Researcher: The target is a ketosteroid isomerase-like protein from Actinomycetes: MGDNEDFERDFLPRFIDSLRAFHDGDPEPHIALWSSHDPVTLFAIRGMRSTGAEALTETFRRVARWFSDVADYRWELIASNVAGDSAYTVCIERYAVAVEGRPPEQFEVRSTHLFRREDGRWRAVHRHADRQPLEPTGGAAVSGR

The starting minibinder is: SEALRAELRDLRAQLRDVYDQMYAAQLLFFGLAPDDPTPDDQFDPEKQFDEFEPLYEQMVELKAQIAAVEAKLQ

This is the structural model for those sequences.
């Protein structure tokens, strides 16, 4: 009753902060917000997939190393809904990753997350994310690539 | 000291080379390499992790060595 975590006011801000930390190379706050109770699934960029809480934990730790110098991680909520002990979010995530001495590489990712409330606390159980090519406003479309 | 400054220059050159290799690997991993025809359904993330992780470890070690030499030159 009073022990139930509110999805939008309490959980989601922490989830977003954990994604920011992940994109700064620290996966542990994010991992802590995922369920340890299968099924737990991930569809990531480049067709990568992981199934199972243990496999996702390993995947997050390995992938986070690729995000060592992220700047300006932003997320934009497109839609969300909470129904009982289930929730989802549909987001656009934007960030720039830089290697020292090189221009930042811009990323725009469309993501869907599914969540389950377990013993009064929300946990992520699914992420589907794909990198969206940046809109070639006037440039690539005009050039005829 | 001249010896420490020479060591620092050498370490920084090594780090720049590691960064260049990490950048190339990053372009390949994220599908941004213009010369990579590998479609997503043929992409092998384990191969990329195996190639990238030693570079990451070298970068961390070189940064620590550089910081140590810089502290001696303070």
């Amino acid at each position: 009753m009073g022990d139930n975590e509110d999805f939008e006011r309490d959980f989601l801000p922490r989830f977003i902060d954990s994604l920011r930390a992940f994109h700064d190379g620290d996966p542990e706050p994010h991992i802590a917000l995922w369920s340890s109770h299968d099924p737990v699934t991930l569809f990531a960029i480049r067709g990568m997939r992981s199934t199972g809480a243990e496999a996702l934990t390993e995947t997050f730790r390995r992938v986070a190393r690729w995000f060592s110098d992220v700047a300006d991680y932003r997320w934009e909520l497109i839609a969300s809904n909470v129904a009982g002990d289930s929730a989802y979010t549909v987001c656009i995530e934007r960030y720039a990753v830089a290697v020292e001495g090189r221009p930042p590489e811009q990323f725009e990712v469309r993501s869907t997350h599914l969540f389950r409330r377990e013993d009064g606390r929300w946990r992520a159980v699914h992420r589907h994310a794909d990198r969206q090519p940046l809109e070639p406003t006037g440039g690539a479309a005009v050039s005829g690539r | 000291s001249e010896a420490l400054r020479a060591e620092l220059r050498d370490l920084r050159a090594q780090l720049r080379d590691v960064y260049d290799q990490m950048y190339a690997a990053q372009l390949l991993f994220f599908g941004l390499a213009p010369d990579d025809p590998t479609p997503d359904d043929q992409f092998d993330p384990e191969k990329q992790f195996d190639e990238f992780e030693p570079l990451y470890e070298q970068m961390v070690e070189l940064k620590a060595q550089i910081a140590a030499v810089e502290a001696k030159l303070q």

Modeller: Every structure and effect here is predicted, and none rests on a binding measurement.

Researcher: What does phenylalanine in place of the binder's Asp50 do to affinity?

Modeller: It sharply reduces predicted affinity. Asp50, in the second helix, forms a salt bridge with target Arg62. A neutral ring cannot replace that charge pairing, which may be why the variant cannot be reliably placed on the target. The starting design remains the parent sequence.

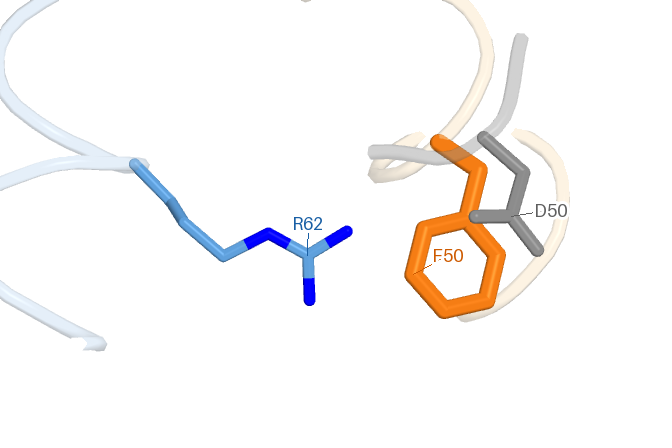
Phenylalanine in place of Asp50, overlaid on the parent pose by target Arg62, with the old side chain gray, the new orange and the target blue. Throughout, dashed lines are the polar contacts of just the one model drawn; a bond that most other predictions lack is treated as absent in the text.

Researcher: Would arginine in place of Phe52 and proline in place of Glu53 make binding worse or better?

Modeller: Far worse, by prediction, with no dependable pose. In the second helix, Phe52 lies against target Arg65 and Trp66, while Glu53 pairs with target Arg62 and Arg65. The new arginine probably meets repulsion, and proline may bend the helix.

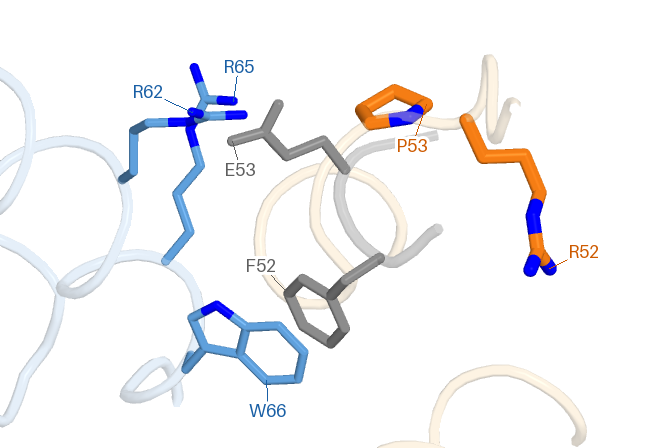
Arginine and proline in place of Phe52 and Glu53, overlaid on the parent pose by target Arg62, Arg65 and Trp66.

Researcher: Judge aspartate in place of Gln26: does binding drop?

Modeller: Yes, predicted binding drops steeply, and the docking becomes uncertain. Gln26, in the first helix, hydrogen-bonds to the backbone of target Trp66. Aspartate is shorter, and its charge is probably costly to bury among nonpolar neighbours.

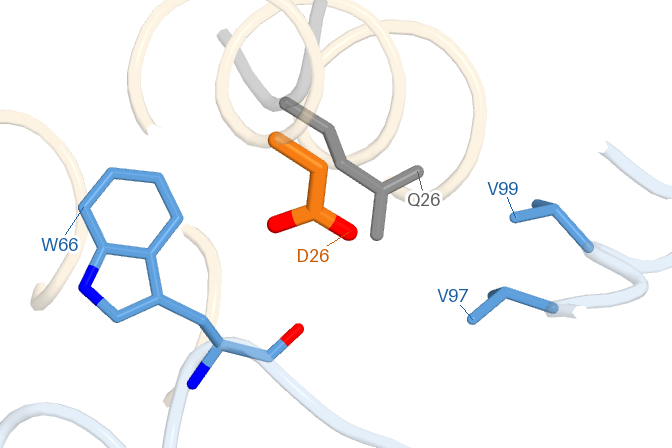
Aspartate in place of Gln26, near target Trp66, Val97 and Val99.

Researcher: Predict how arginine in place of Phe49 and aspartate in place of Glu53 affect complex formation.

Modeller: It is predicted to be strongly disfavoured, with no trustworthy arrangement. Phe49, in the second helix, covers target Arg62, Val63 and Trp66. Arginine would bring like charges together there, whereas aspartate preserves the charge of binder Glu53, so arginine is the likelier cause.

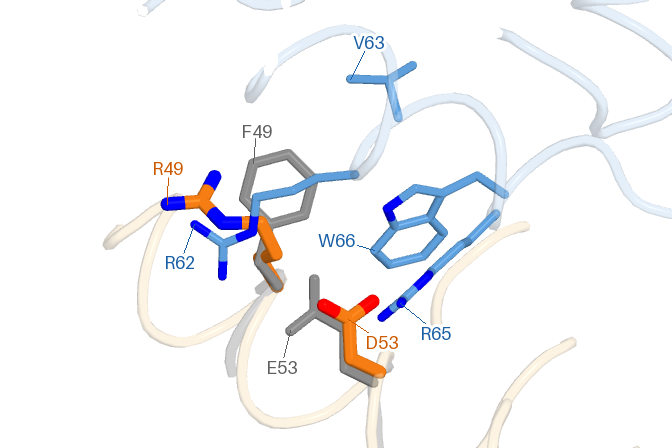
Arginine and aspartate in place of Phe49 and Glu53, overlaid on the parent pose by target Arg62, Val63, Arg65 and Trp66.

Researcher: Would phenylalanine in place of Asp40 be preferred over the parent sequence?

Modeller: No, the parent is predicted to bind better. This loop position still touches target Arg46 but loses its salt bridge. Binder Asp36 takes up the pairing, yet Thr38 loses its backbone hydrogen bond to that arginine, suggesting Asp40 helps organise the loop.

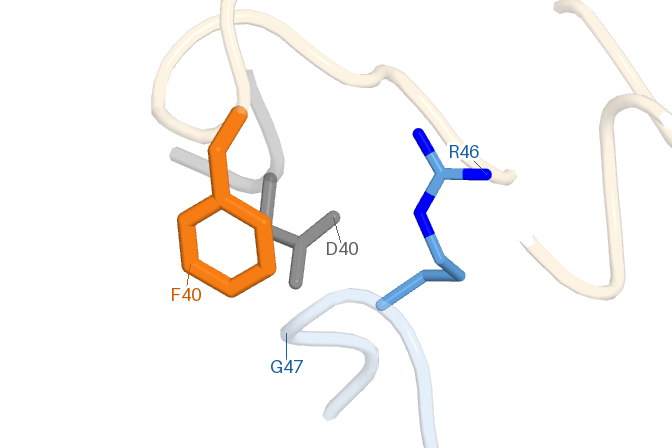
Phenylalanine in place of Asp40, beside target Arg46 and Gly47.

Researcher: What would you expect isoleucine in place of Ala25, phenylalanine in place of Gln26 and glutamate in place of Asp40 to do to binding strength?

Modeller: Probably nothing: the prediction is about level, so the parent stays. Phe26 trades a hydrogen bond for packing against target Trp66, Val97, Glu105 and Phe107. Ile25 still meets target Trp66, and Glu40 keeps the salt bridge. Contacts lost by binder Tyr19 and Thr38 may offset any gain.

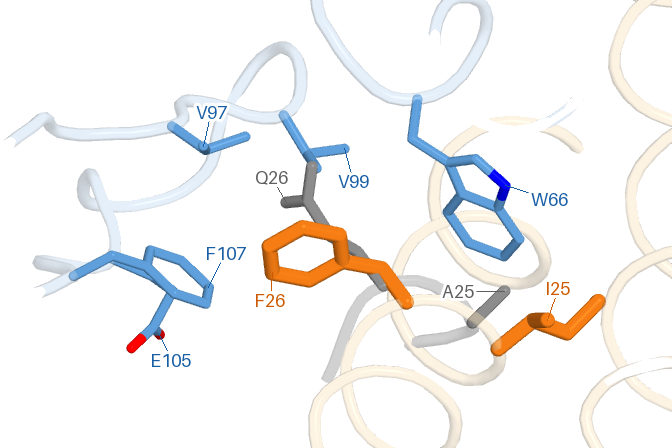
Isoleucine and phenylalanine in place of Ala25 and Gln26, near target Trp66, Val97, Glu105 and Phe107.

Researcher: What happens to affinity with serine in place of Gly31, glutamine in place of Glu46 and isoleucine in place of Phe52?

Modeller: Computed affinity falls a long way, and no clear pose emerges. Glutamine cannot keep Glu46's salt bridge to target Arg62, and isoleucine removes the ring against target Arg65 and Trp66. Loop residue Gly31 only grazes the target, though its flexibility may matter.

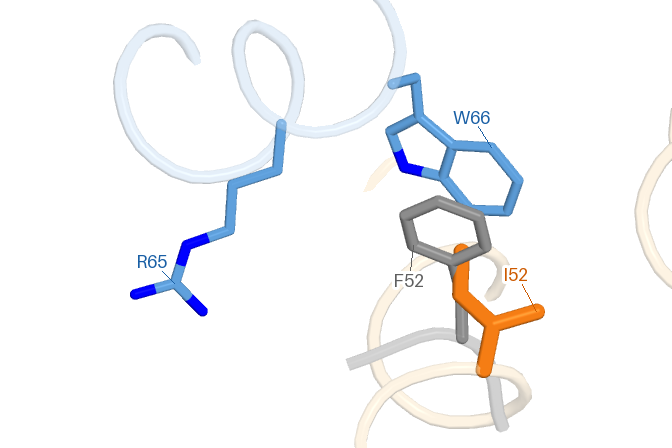
Isoleucine in place of Phe52, overlaid on the parent pose by target Arg65 and Trp66.

Researcher: Would glutamine in place of Leu27, isoleucine in place of Asp40 and lysine in place of Tyr56 make binding worse or better?

Modeller: Worse in the model, with the placement unresolved. The original residues contact target Glu105, Arg46 and Arg65, respectively. Removing an acid near one arginine and adding a base near another plausibly spoils the charge match.

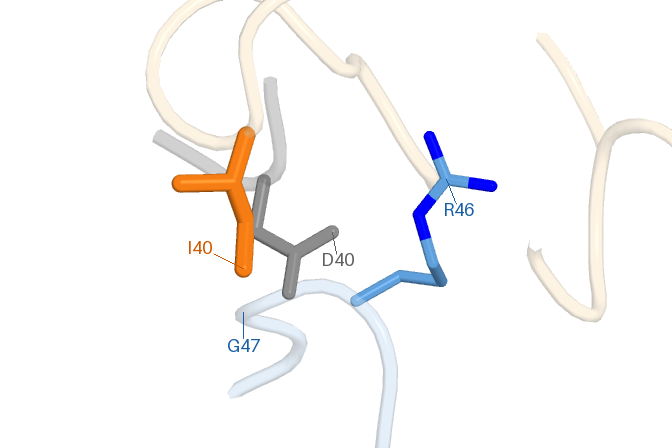
Isoleucine in place of Asp40, beside target Arg46 and Gly47.

Researcher: Does binding drop with glutamate in place of Asp20, threonine in place of Glu46 and glutamine in place of Phe49?

Modeller: Yes, modelled binding drops heavily, leaving no reliable complex. Glutamate could in principle preserve Asp20's bridge from the first helix to target Arg102. The other swaps remove both an acid and an aromatic ring beside target Arg62, which seems more damaging.

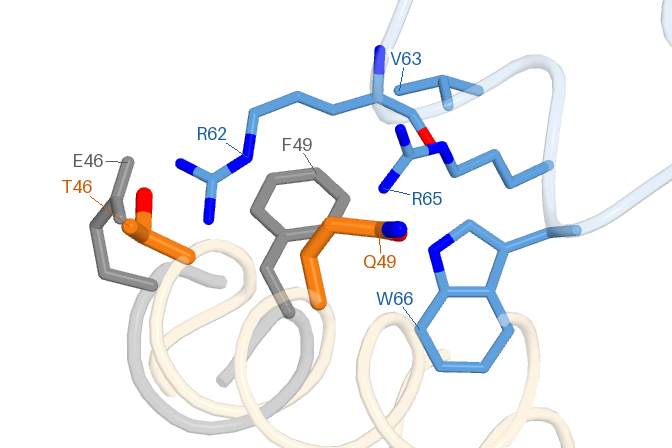
Threonine and glutamine in place of Glu46 and Phe49, overlaid on the parent pose by target Arg62, Val63, Arg65 and Trp66.

Researcher: Predict complex formation with alanine in place of Leu32, glutamate in place of Asp50 and glutamine in place of Tyr56.

Modeller: It is expected to be much less favourable, and the geometry is uncertain. Leu32 reaches from the loop to target Glu105, Phe107 and Arg131, a span alanine probably cannot fill. Glu50 stays acidic, but the ring against target Arg65 also goes, so the blame cannot be assigned.

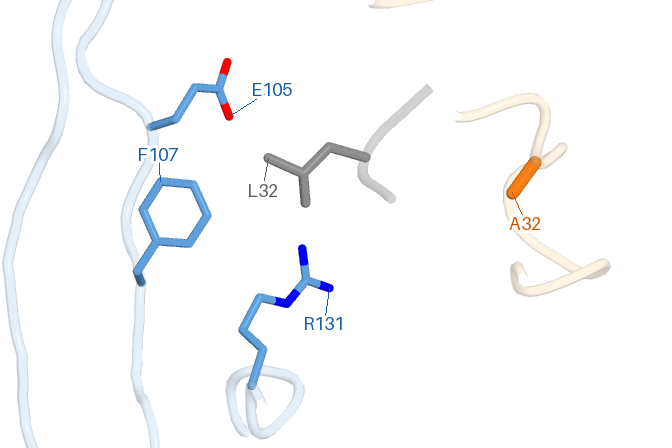
Alanine in place of Leu32, overlaid on the parent pose by target Glu105, Phe107 and Arg131.

Researcher: Would leucine in place of Phe29, histidine in place of Gln48 and tyrosine in place of Phe49 be preferred over the parent sequence?

Modeller: No, predicted binding favours the parent, and the variant has no settled pose. All three original residues touch target Trp66, with Phe29 also reaching target Met48 from the first helix. Reshaping them together may loosen the fit around the tryptophan.

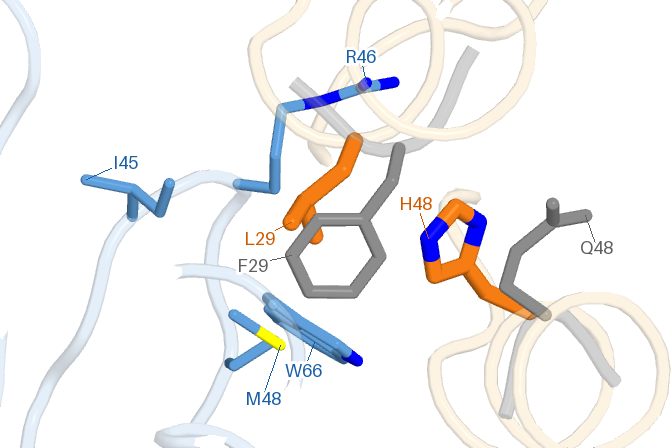
Leucine and histidine in place of Phe29 and Gln48, near target Ile45, Arg46, Met48 and Trp66.

Researcher: What would you expect from lysine in place of Leu28, if anything?

Modeller: Probably nothing; computed binding is about the same, and the swap is left behind. This first-helix position hydrogen-bonds to target Arg46 through its backbone, which lysine also does. Binder Glu53 loses its bridge to target Arg65 without evident net cost.

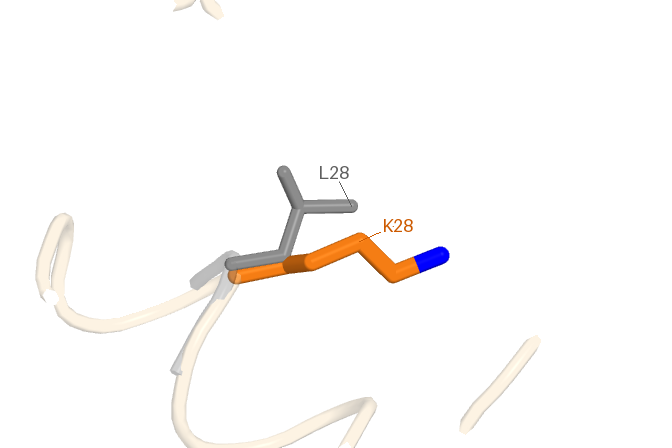
Lysine in place of Leu28, with no target residue near enough to draw.

Researcher: What do phenylalanine in place of Gln26, tyrosine in place of Pro45 and methionine in place of Phe49 do to affinity?

Modeller: They raise predicted affinity, and this becomes the parent sequence. Phe26 nestles among target Trp66, Val97, Val99, Glu105 and Phe107, a largely nonpolar patch suited to a ring. In the second helix, Tyr45 keeps proline's contact with target Met48, adds Gly47 and hydrogen-bonds to the target backbone at Arg49. Met49 retains only target Arg62, so the new rings plausibly supply the gain, though no swap is isolated.

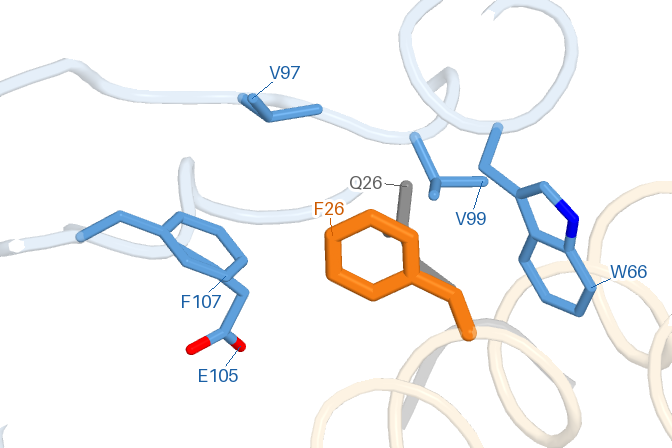
Phenylalanine in place of Gln26, among target Trp66, Val97, Val99, Glu105 and Phe107.

Researcher: Would leucine in place of Tyr23, glutamine in place of Leu28 and leucine in place of Met49 make binding worse or better?

Modeller: Worse, as modelled. In the first helix, Leu23 keeps target Val99 but loses tyrosine's contact with Arg102 and hydrogen bond to Glu105. Binder Asp20 also loses its salt bridge. Gln28's backbone bond to target Arg46 and Leu49's contact with target Trp66 apparently fail to compensate.

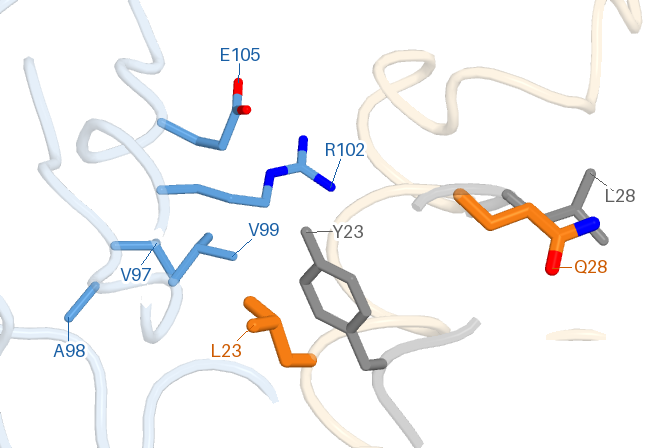
Leucine and glutamine in place of Tyr23 and Leu28, with target Val99, Arg102 and Glu105.

Researcher: Judge tyrosine in place of Phe43: does binding drop?

Modeller: Yes, it is predicted to drop. Either ring rests against target Arg46 from the binder's loop, so the contacts do not explain the loss.

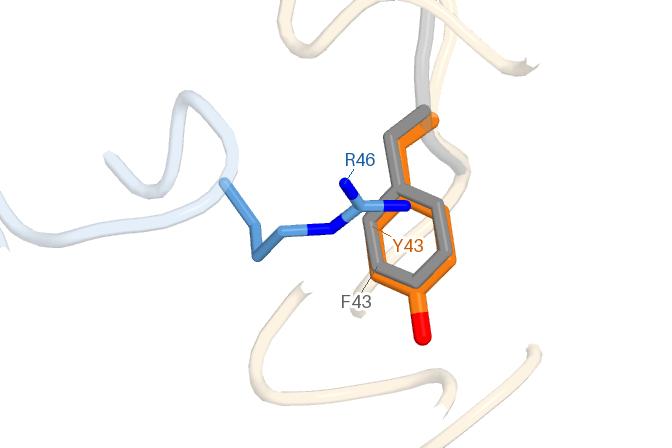
Tyrosine in place of Phe43, beside target Arg46.

Researcher: Predict how histidine in place of Tyr23 and lysine in place of Ala25 affect complex formation.

Modeller: It is predicted to be favoured, and both swaps join the parent sequence. His23 gives up the hydrogen bond to target Glu105 but, unlike leucine, keeps both Val99 and Arg102. Lys25 still touches target Trp66, perhaps laying more surface along its ring. Binder Tyr19, Met22 and Phe26 gain contacts with target Gly101, Val99 and Phe67, respectively, although Phe26 leaves target Val97 and Glu53 releases target Arg62. Either swap could be responsible.

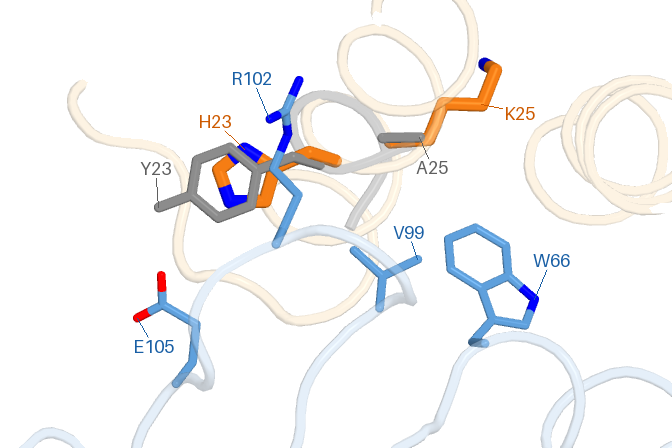
Histidine and lysine in place of Tyr23 and Ala25, near target Trp66, Val99, Arg102 and Glu105.

Researcher: Would aspartate in place of Glu53 be preferred over the parent sequence?

Modeller: Yes, it is predicted to bind better and is carried forward. Glu53 now pairs only with target Arg65, whereas Asp53 bridges both Arg62 and Arg65. Binder Met49 also gains a backbone hydrogen bond to target Arg62. The shorter acid seems better positioned here, which further suggests that arginine caused the loss when the two were combined earlier.

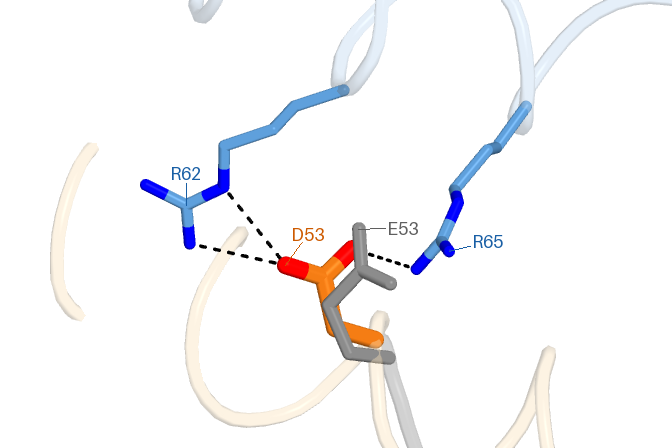
Aspartate in place of Glu53, beside target Arg62 and Arg65.

Researcher: What would you expect tryptophan in place of Asp40, leucine in place of Phe52 and glycine in place of Met59 to do to binding strength?

Modeller: Weaken it greatly, according to the prediction. Trp40 touches target Gly47 instead of pairing with Arg46, Leu52 falls short of target Val99, and Gly59 loses methionine's contact with target Glu100. Glycine may also destabilise the second helix.

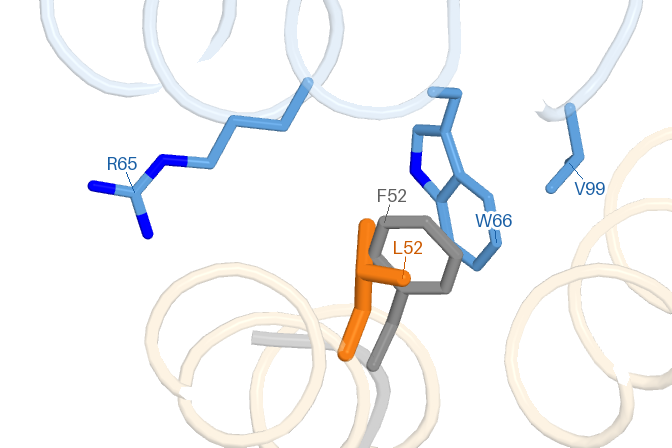
Leucine in place of Phe52, near target Arg65, Trp66 and Val99.

Researcher: What happens to affinity with glutamate in place of Asp20, histidine in place of Phe29 and arginine in place of Gly31?

Modeller: Predicted affinity plunges, with no convincing pose. Glu20 keeps its charge, but histidine is more polar than the ring it replaces against target Ile45, Met48 and Trp66. Gly31 makes a backbone hydrogen bond to target Arg131, where another arginine could bring crowding and repulsion.

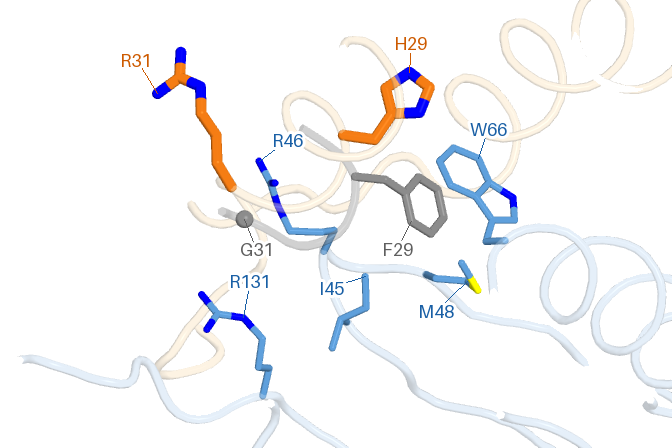
Histidine and arginine in place of Phe29 and Gly31, overlaid on the parent pose by target Ile45, Met48, Trp66 and Arg131.

Researcher: Which design is best overall?

Modeller: The one carrying His23, Lys25, Phe26, Tyr45, Met49 and Asp53. It has a confidently modelled interface and is predicted to bind far better than the starting design: SEALRAELRDLRAQLRDVYDQMHAKFLLFFGLAPDDPTPDDQFDYEKQMDEFDPLYEQMVELKAQIAAVEAKLQ

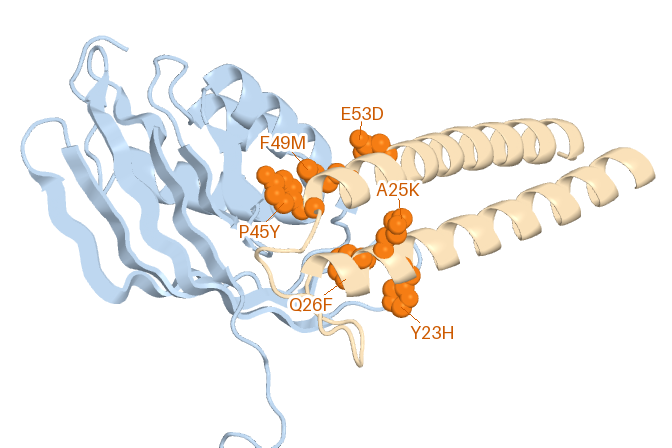
The final complex, with the target pale blue, the binder pale orange and the changed side chains as orange spheres.

Researcher: What does this target want from a binder?

Modeller: The predictions favour an aromatic core around target Trp66, built from binder Phe26, Phe29, Phe30 and Phe52, with Leu32 against target Phe107. Phe30 is never varied, so its role is inferred from contacts. His23, Lys25, Phe26, Tyr45 and Met49 are supported only in combination.

Around that core, they favour acids facing the target's arginines: binder Asp40 for target Arg46, Asp20 for target Arg102, and Glu46, Asp50 and Asp53 for target Arg62, with Asp53 also reaching target Arg65.

In the binder, they argue against trading Asp40 or Asp50 for hydrophobic residues, putting aspartate at position 26 or adding a hydroxyl to Phe43. Less directly, the combined swaps warn against removing the rings at 29 and 52, placing positive charge beside the target's arginines, and introducing proline or glycine within the second helix.